# Designing a minibinder against a DUF1476 protein

The target is a DUF1476 domain-containing protein from Rhodospirillales, and the sequence used may cover just one domain. The binder is a helical miniprotein of 94 residues.

Target sequence: MGGFDEREKAFEAKYHLDEELAFKIGVRRAKLLGLWVAEQLGLSGEAGVVYARKAVEADLGDSAHVGLLAKLRTDLLAGGKDAAVGRLADEFHRLEAEARGQIVAEVTAGKQAIPPE

Starting binder: SKLEKAILEEAEKIKERIENSKASDSEKKEALKDYREFMDILEKLLKADSSSEASKFFEKLNPYFKKFFRFFAKNGVKEGARAIVMAFALAEAL

Here is the predicted structure of the unmutated complex.
Amino acid sequence: MGGFDEREKAFEAKYHLDEELAFKIGVRRAKLLGLWVAEQLGLSGEAGVVYARKAVEADLGDSAHVGLLAKLRTDLLAGGKDAAVGRLADEFHRLEAEARGQIVAEVTAGKQAIPPE
Amino acid sequence: SKLEKAILEEAEKIKERIENSKASDSEKKEALKDYREFMDILEKLLKADSSSEASKFFEKLNPYFKKFFRFFAKNGVKEGARAIVMAFALAEAL
């Protein structure tokens, strides 16, 4: 019966770590997607950074990402960027993978604040 | 802004977890001194006029996040660790 206790503890530790990484990845994805949309809208430099912050804000507390995607779609349509609206879902998935890769690399390099263990 | 409010809410959770921990009064007092220094820097980050300035203040916050992680690991504070992760990630997005 000791094997059950050890597996349960490992699962709980993994689950906790996975939730924290998922949060970091989600925030990074929202920022990257916001930057991509800013580029489509012709926003550069600080204006692009400000736009990306608003994208992150739109995603806060929204596990289904409805607020984020609605904001980005609305802004692209208002900017006359219908082709970019058509690319939005593909970019969302692509940038999840990129955000995950970035966060994992940063954790490996000791550049992210993570719980000890 | 909504992002700034979210950062401040997570930072307040860090303070609450220090105060409610099983650490000695002396250890809590030192951690709360670190928290005040952290908050002074965080307020400057929130008021920064450029992404370059914000990045400079964020780098100054980094040692404090590590201090909070060490305090929470030593004193068995699991929920506090999540607040540190969230505060870091949201502040980094600025």

The target's site includes a helical stretch from H16 to K31, a patch around R53, V56 and E57, and a tail running from G110 through P115. The binder lays helix 4 along the first, sets both of its chain ends against the second, and meets the tail with helices 3 and 4.

Every structure here is a model, and every statement about binding is a prediction drawn from the modeled interface, not a measurement. Each variant adds mutations to the current lead, initially the starting binder.

## Helix 4 and its neighbors

The variant K78M, M86R, L90D, L94F is predicted to weaken affinity greatly. The model cannot place it on the target with confidence. In the current lead, binder M86 and L90 rest against target F23, while binder L94 lies against target R53. Putting charges beside the aromatic ring of F23 is a plausible cause, though the mutations cannot be separated.

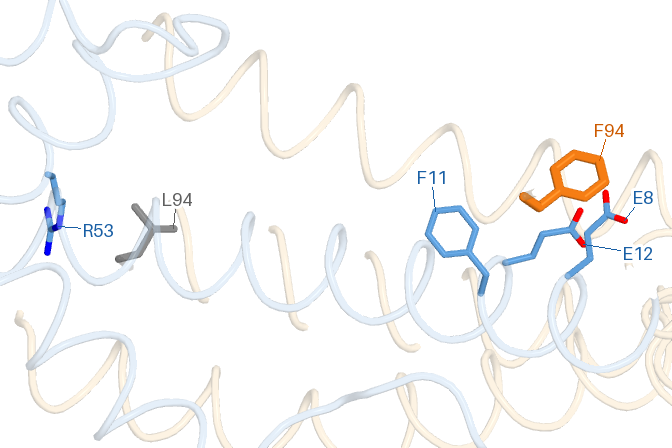
L94F, with the variant overlaid on the earlier design's pose, near target E8, F11, E12 and R53; the old side chain is gray, the new one orange and the target's residues blue. Throughout, dashed lines are the polar contacts of just the one model drawn; the text goes by what most predictions agree on, which may be fewer bonds.

With E9K, F69Y, V77D and E92Q, predicted affinity rises, and this variant becomes the current lead. Binder Y69 stays against target I114 and P115 and adds a hydrogen bond to target E20. Binder E92 had a salt bridge to target R28 but sat near the like charge of target E106. Neutral Q92 hydrogen bonds to both, as well as to target Q112, which probably suits this mixed-charge spot. Binder K66 also reaches the backbone of target G110. Positions 9 and 77 make no lasting contact, and no single mutation can take the credit.

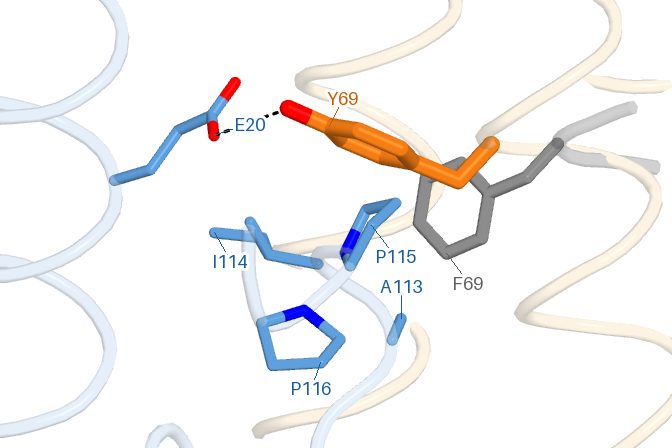
F69Y beside target E20, A113, I114, P115 and P116.

The combination S50A, V85F, F88M, A89Q is strongly unfavorable for predicted binding. No reliable complex emerges. In the current lead, binder V85 fits against target E20, K24 and I114, and binder A89 against target F23, K24 and V27. Enlarging both small residues may keep helix 4 from seating.

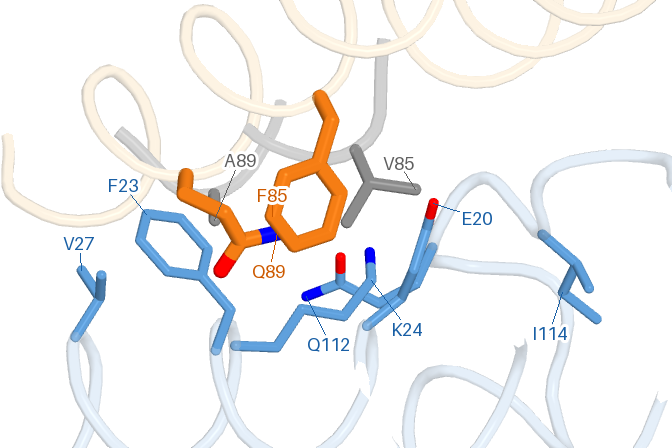
A89Q and V85F among target E20, F23, K24, V27, Q112 and I114.

As a result of K78R, predicted affinity is neither appreciably gained nor lost. The arginine keeps the lysine's contact with target H16 and adds a salt bridge to target E20. Such pairs often yield little, because both charges give up favorable contact with water. The current lead keeps K78.

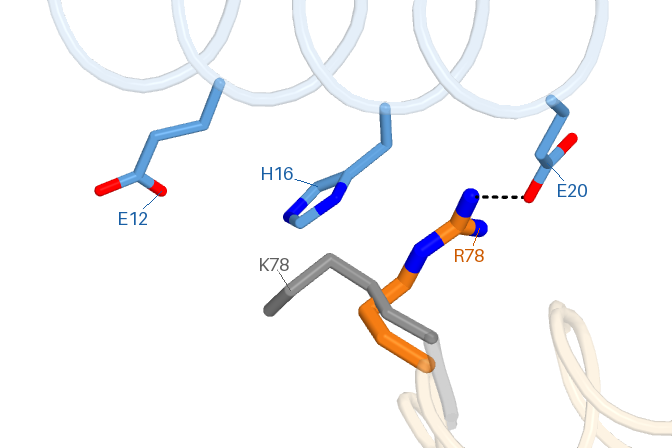
K78R near target E12, H16 and E20.

## The chain ends and the target's tail

There is reason to expect that L3M, S50A, F88L and L94R together make binding much weaker. The variant has no dependable docked position. In the current lead, binder L3 touches target V56 and E57, and the backbone of binder L94 hydrogen bonds to target R53. An arginine at 94 could repel R53, but that is only an inference.

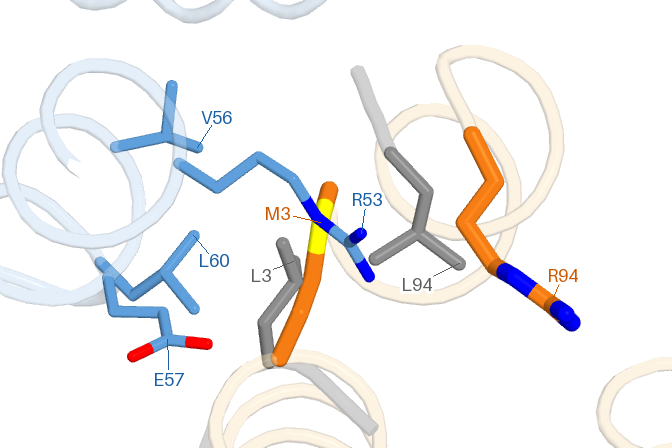
L3M and L94R near target R53, V56, E57 and L60.

Introducing Y69R, K78R, E79L and A89R sharply weakens predicted affinity. Again the placement is uncertain. K78R is harmless alone, so suspicion falls on the others. Y69R removes the ring lying against the target's tail, and A89R puts a long, positive side chain where alanine nestles against target F23, K24 and V27.

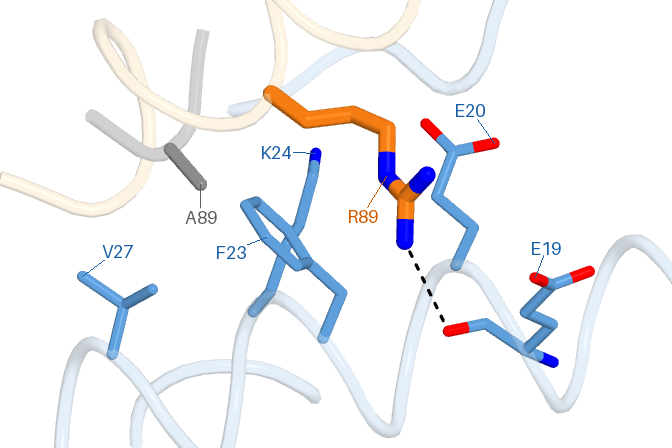
A89R facing target E19, E20, F23, K24 and V27.

With F88Q, predicted affinity increases greatly, and this variant becomes the current lead. Phenylalanine simply leaned on target Q112 and A113. Glutamine preserves that contact while hydrogen bonding to target K24 and the backbone of A113. Binder V85 also gains a backbone hydrogen bond with K24, and binder Y69 settles against target E20. Because the mutation comes alone, the gain is its own. The likely explanation is that an amide, able to both donate and accept hydrogen bonds, links the target's helix and tail as a phenyl ring cannot.

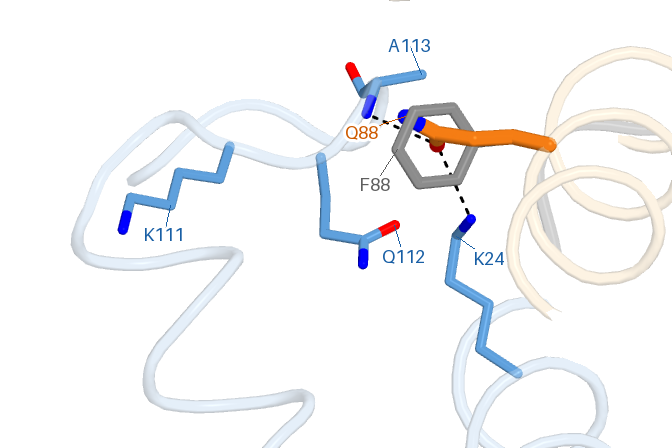
F88Q beside target K24, K111, Q112 and A113.

The set S1D, K2Y, L3H, R82S is highly unfavorable for predicted binding. Binder S1 and K2 both hydrogen bonded to target E57, and their replacements do not. D1 also brings a negative charge toward that glutamate, although H3 preserves the backbone hydrogen bond to it. On helix 4, R82S trades a salt bridge with target E19 for a hydrogen bond to target H16. Either region could account for the drop.

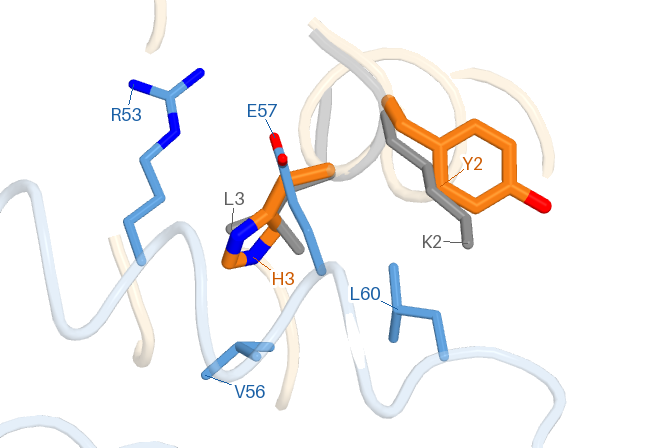
L3H and K2Y near target R53, V56, E57 and L60.

As a result of K9E, E16K, Q88H and Q92E, some predicted affinity is lost. Binder positions 9 and 16 have no steady contact before or after. Binder H88 still hydrogen bonds to target K24, but shifts from target Q112 and A113 to I114. Binder E92 regains its salt bridge with target R28, along with its uncomfortable closeness to target E106. The result is consistent with glutamine suiting both positions.

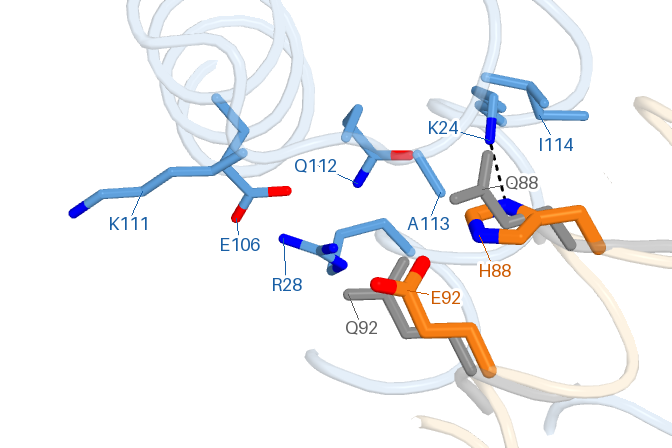
Q88H and Q92E among target K24, R28, E106, Q112, A113 and I114.

## Helix 3 and the surrounding surface

We can expect S50Q, N62E, Y69F and L94E to make binding weaker. Binder Q50 now touches target E46, binder E62 touches target K111, and binder E94 forms a salt bridge with target R53. However, binder F69 lacks the hydroxyl that bonded to target E20, and binder Q88 loses its close fit against target A113. These losses may outweigh the new contacts.

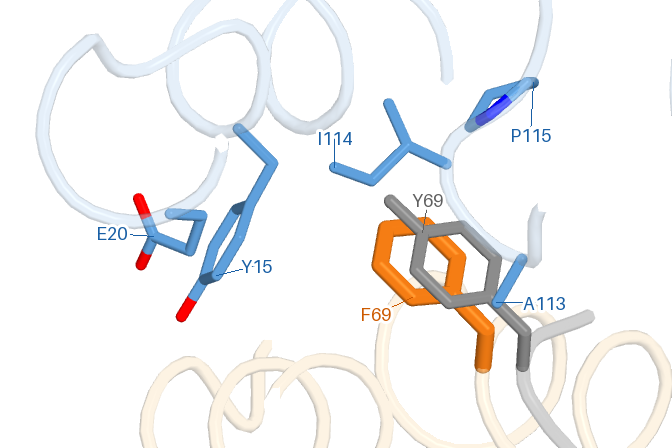
Y69F near target Y15, E20, A113, I114 and P115.

The variant N62D, Y69I, R82K, I84Y greatly weakens predicted affinity. Binder K82 keeps the salt bridge to target E19, and binder Y84 adds a hydrogen bond to the backbone of target A113. Yet binder I69 no longer reaches target E20 or I114, binder K66 releases target G110, and binder V85 loses target I114 and its hydrogen bond with K24. The target's tail appears to settle into a less favorable arrangement.

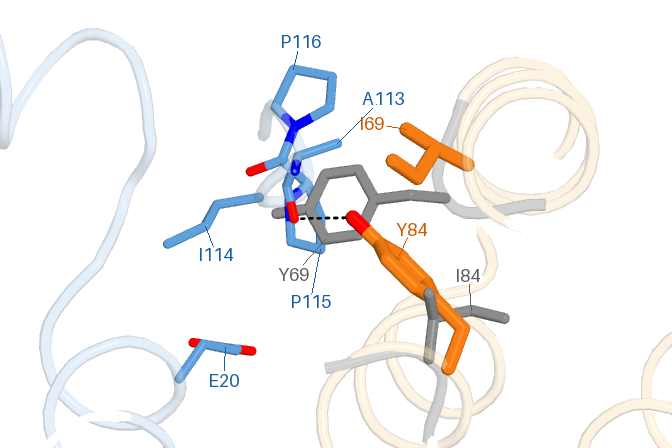
Y69I and I84Y beside target E20, A113, I114, P115 and P116.

With L3T, S52R, M86I and A89M, predicted affinity falls below that of the current lead. Binder I86 still meets target F23, binder R52 finds no steady partner, and binder M89 extends to target R28 and I103. Meanwhile, binder T3 keeps only its backbone bond to target E57, binder S1 and K2 lose their hydrogen bonds to that residue, and binder V85 loses its bond to target K24. A wider reach at 89 does not ensure a better interface overall.

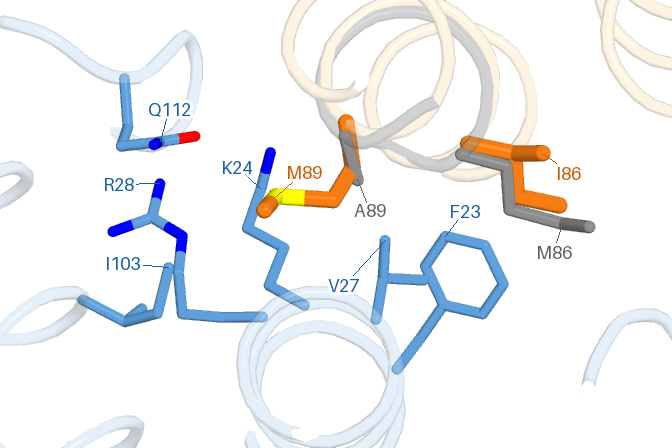
A89M and M86I among target F23, K24, V27, R28, I103 and Q112.

E43R is essentially neutral for predicted binding. This position on binder helix 2 has no steady target contact with either side chain, which probably explains why reversing its charge matters so little. The current lead is unchanged.

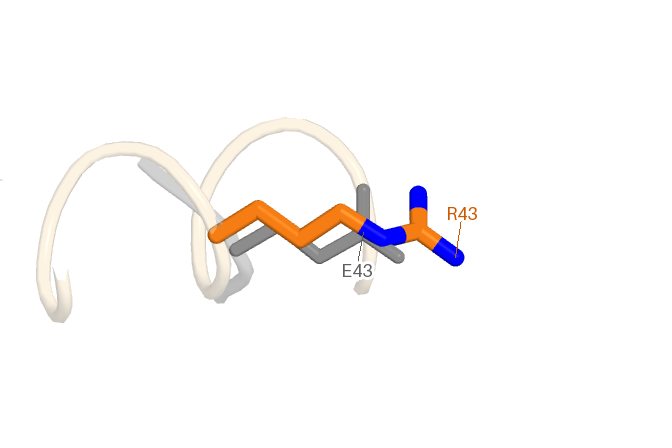
E43R, with no target residue close enough to be drawn.

## Where helices 3 and 4 meet the target

As a result of N62H, Y69I, R82L and L90I, predicted affinity declines. Binder H62 gains a hydrogen bond to the backbone of target G110. Binder I69 still lies along the tail but cannot hydrogen bond to target E20, and binder L82 touches target E19 without a salt bridge. Binder I90 keeps target F23 but loses V27. Nonpolar contact seems a poor substitute for polar partners at these glutamates.

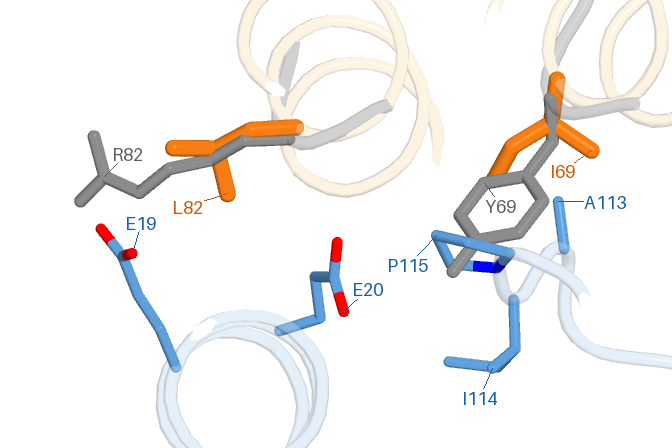
Y69I and R82L near target E19, E20, A113, I114 and P115.

There is reason to expect that N62I, K78Y, E79S and A93R make binding far weaker. The model finds no convincing way to dock the variant. In the current lead, binder A93 sits against target V56 and hydrogen bonds through its backbone to target K31. Arginine could crowd this spot and repel the lysine, though the other mutations may contribute.

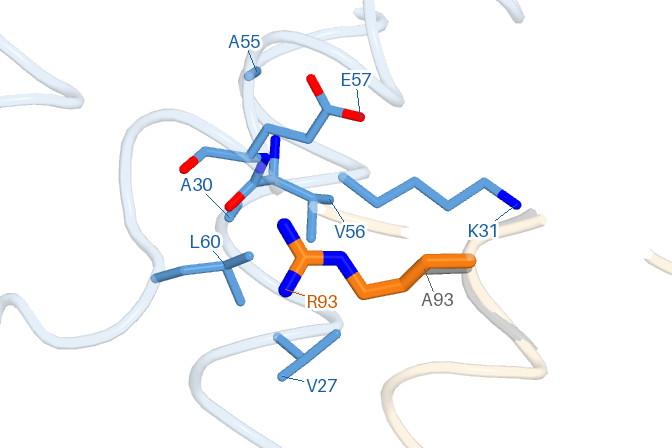
A93R, with the variant overlaid on the earlier design's pose, near target V27, A30, K31, V56, E57 and L60.

The variant Y69N, A81L, I84A, Q88R weakens predicted affinity by a wide margin. Binder N69 retains only target A113, giving up E20, I114 and P115. Binder R88 bonds to the backbone of target K111 instead of to K24 and A113, and binder A84 has no steady contact. Binder L81 picks up target P115, which apparently cannot offset the lost links between the target's helix and tail.

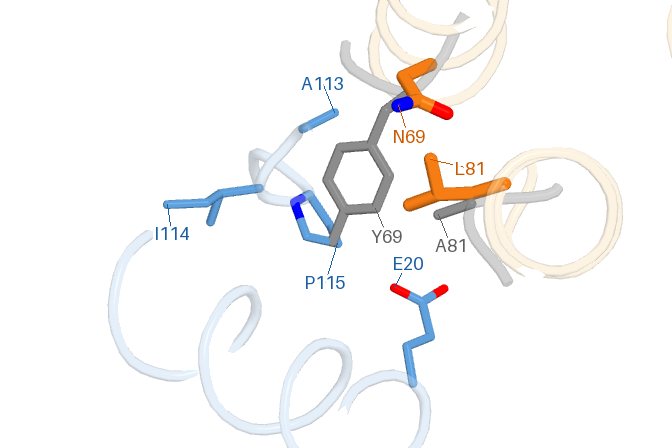
Y69N and A81L beside target E20, A113, I114 and P115.

## What the target asks of a binder

The best design overall carries E9K, F69Y, V77D, F88Q and E92Q. It has a confidently modeled interface and is predicted to bind far better than the starting binder.

Final binder: SKLEKAILKEAEKIKERIENSKASDSEKKEALKDYREFMDILEKLLKADSSSEASKFFEKLNPYFKKFYRFFAKNGDKEGARAIVMAQALAQAL

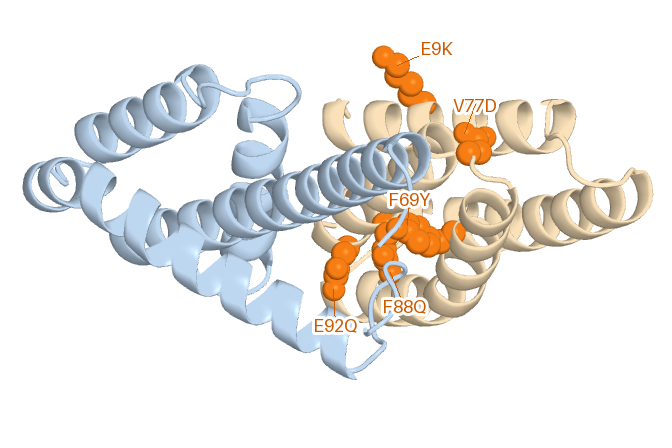
The final complex, with the target pale blue, the binder pale orange and the side chains that differ from the start as orange spheres.

The predictions favor a binder whose helix 4 combines a compact nonpolar face with neutral hydrogen-bonding groups. The clearest evidence supports glutamine at binder position 88, bridging target K24 and the A113 backbone. The other preferences come from grouped mutations and are less certain. They favor glutamine at 92, between target R28 and E106, and tyrosine at 69, which lies on the tail while bonding to target E20.

The nonpolar face appears to need small residues at binder positions 85, 89 and 93, with M86 and L90 covering target F23 and V27. Around it, the models favor keeping binder R82 paired with target E19, and the binder's first residues hydrogen bonded to target E57.

Avoid charges against target F23, bulky replacements for the small residues of helix 4, and an acidic side chain near target E106. An extra salt bridge at the edge, or a charge reversal away from the interface, is predicted to bring little on its own.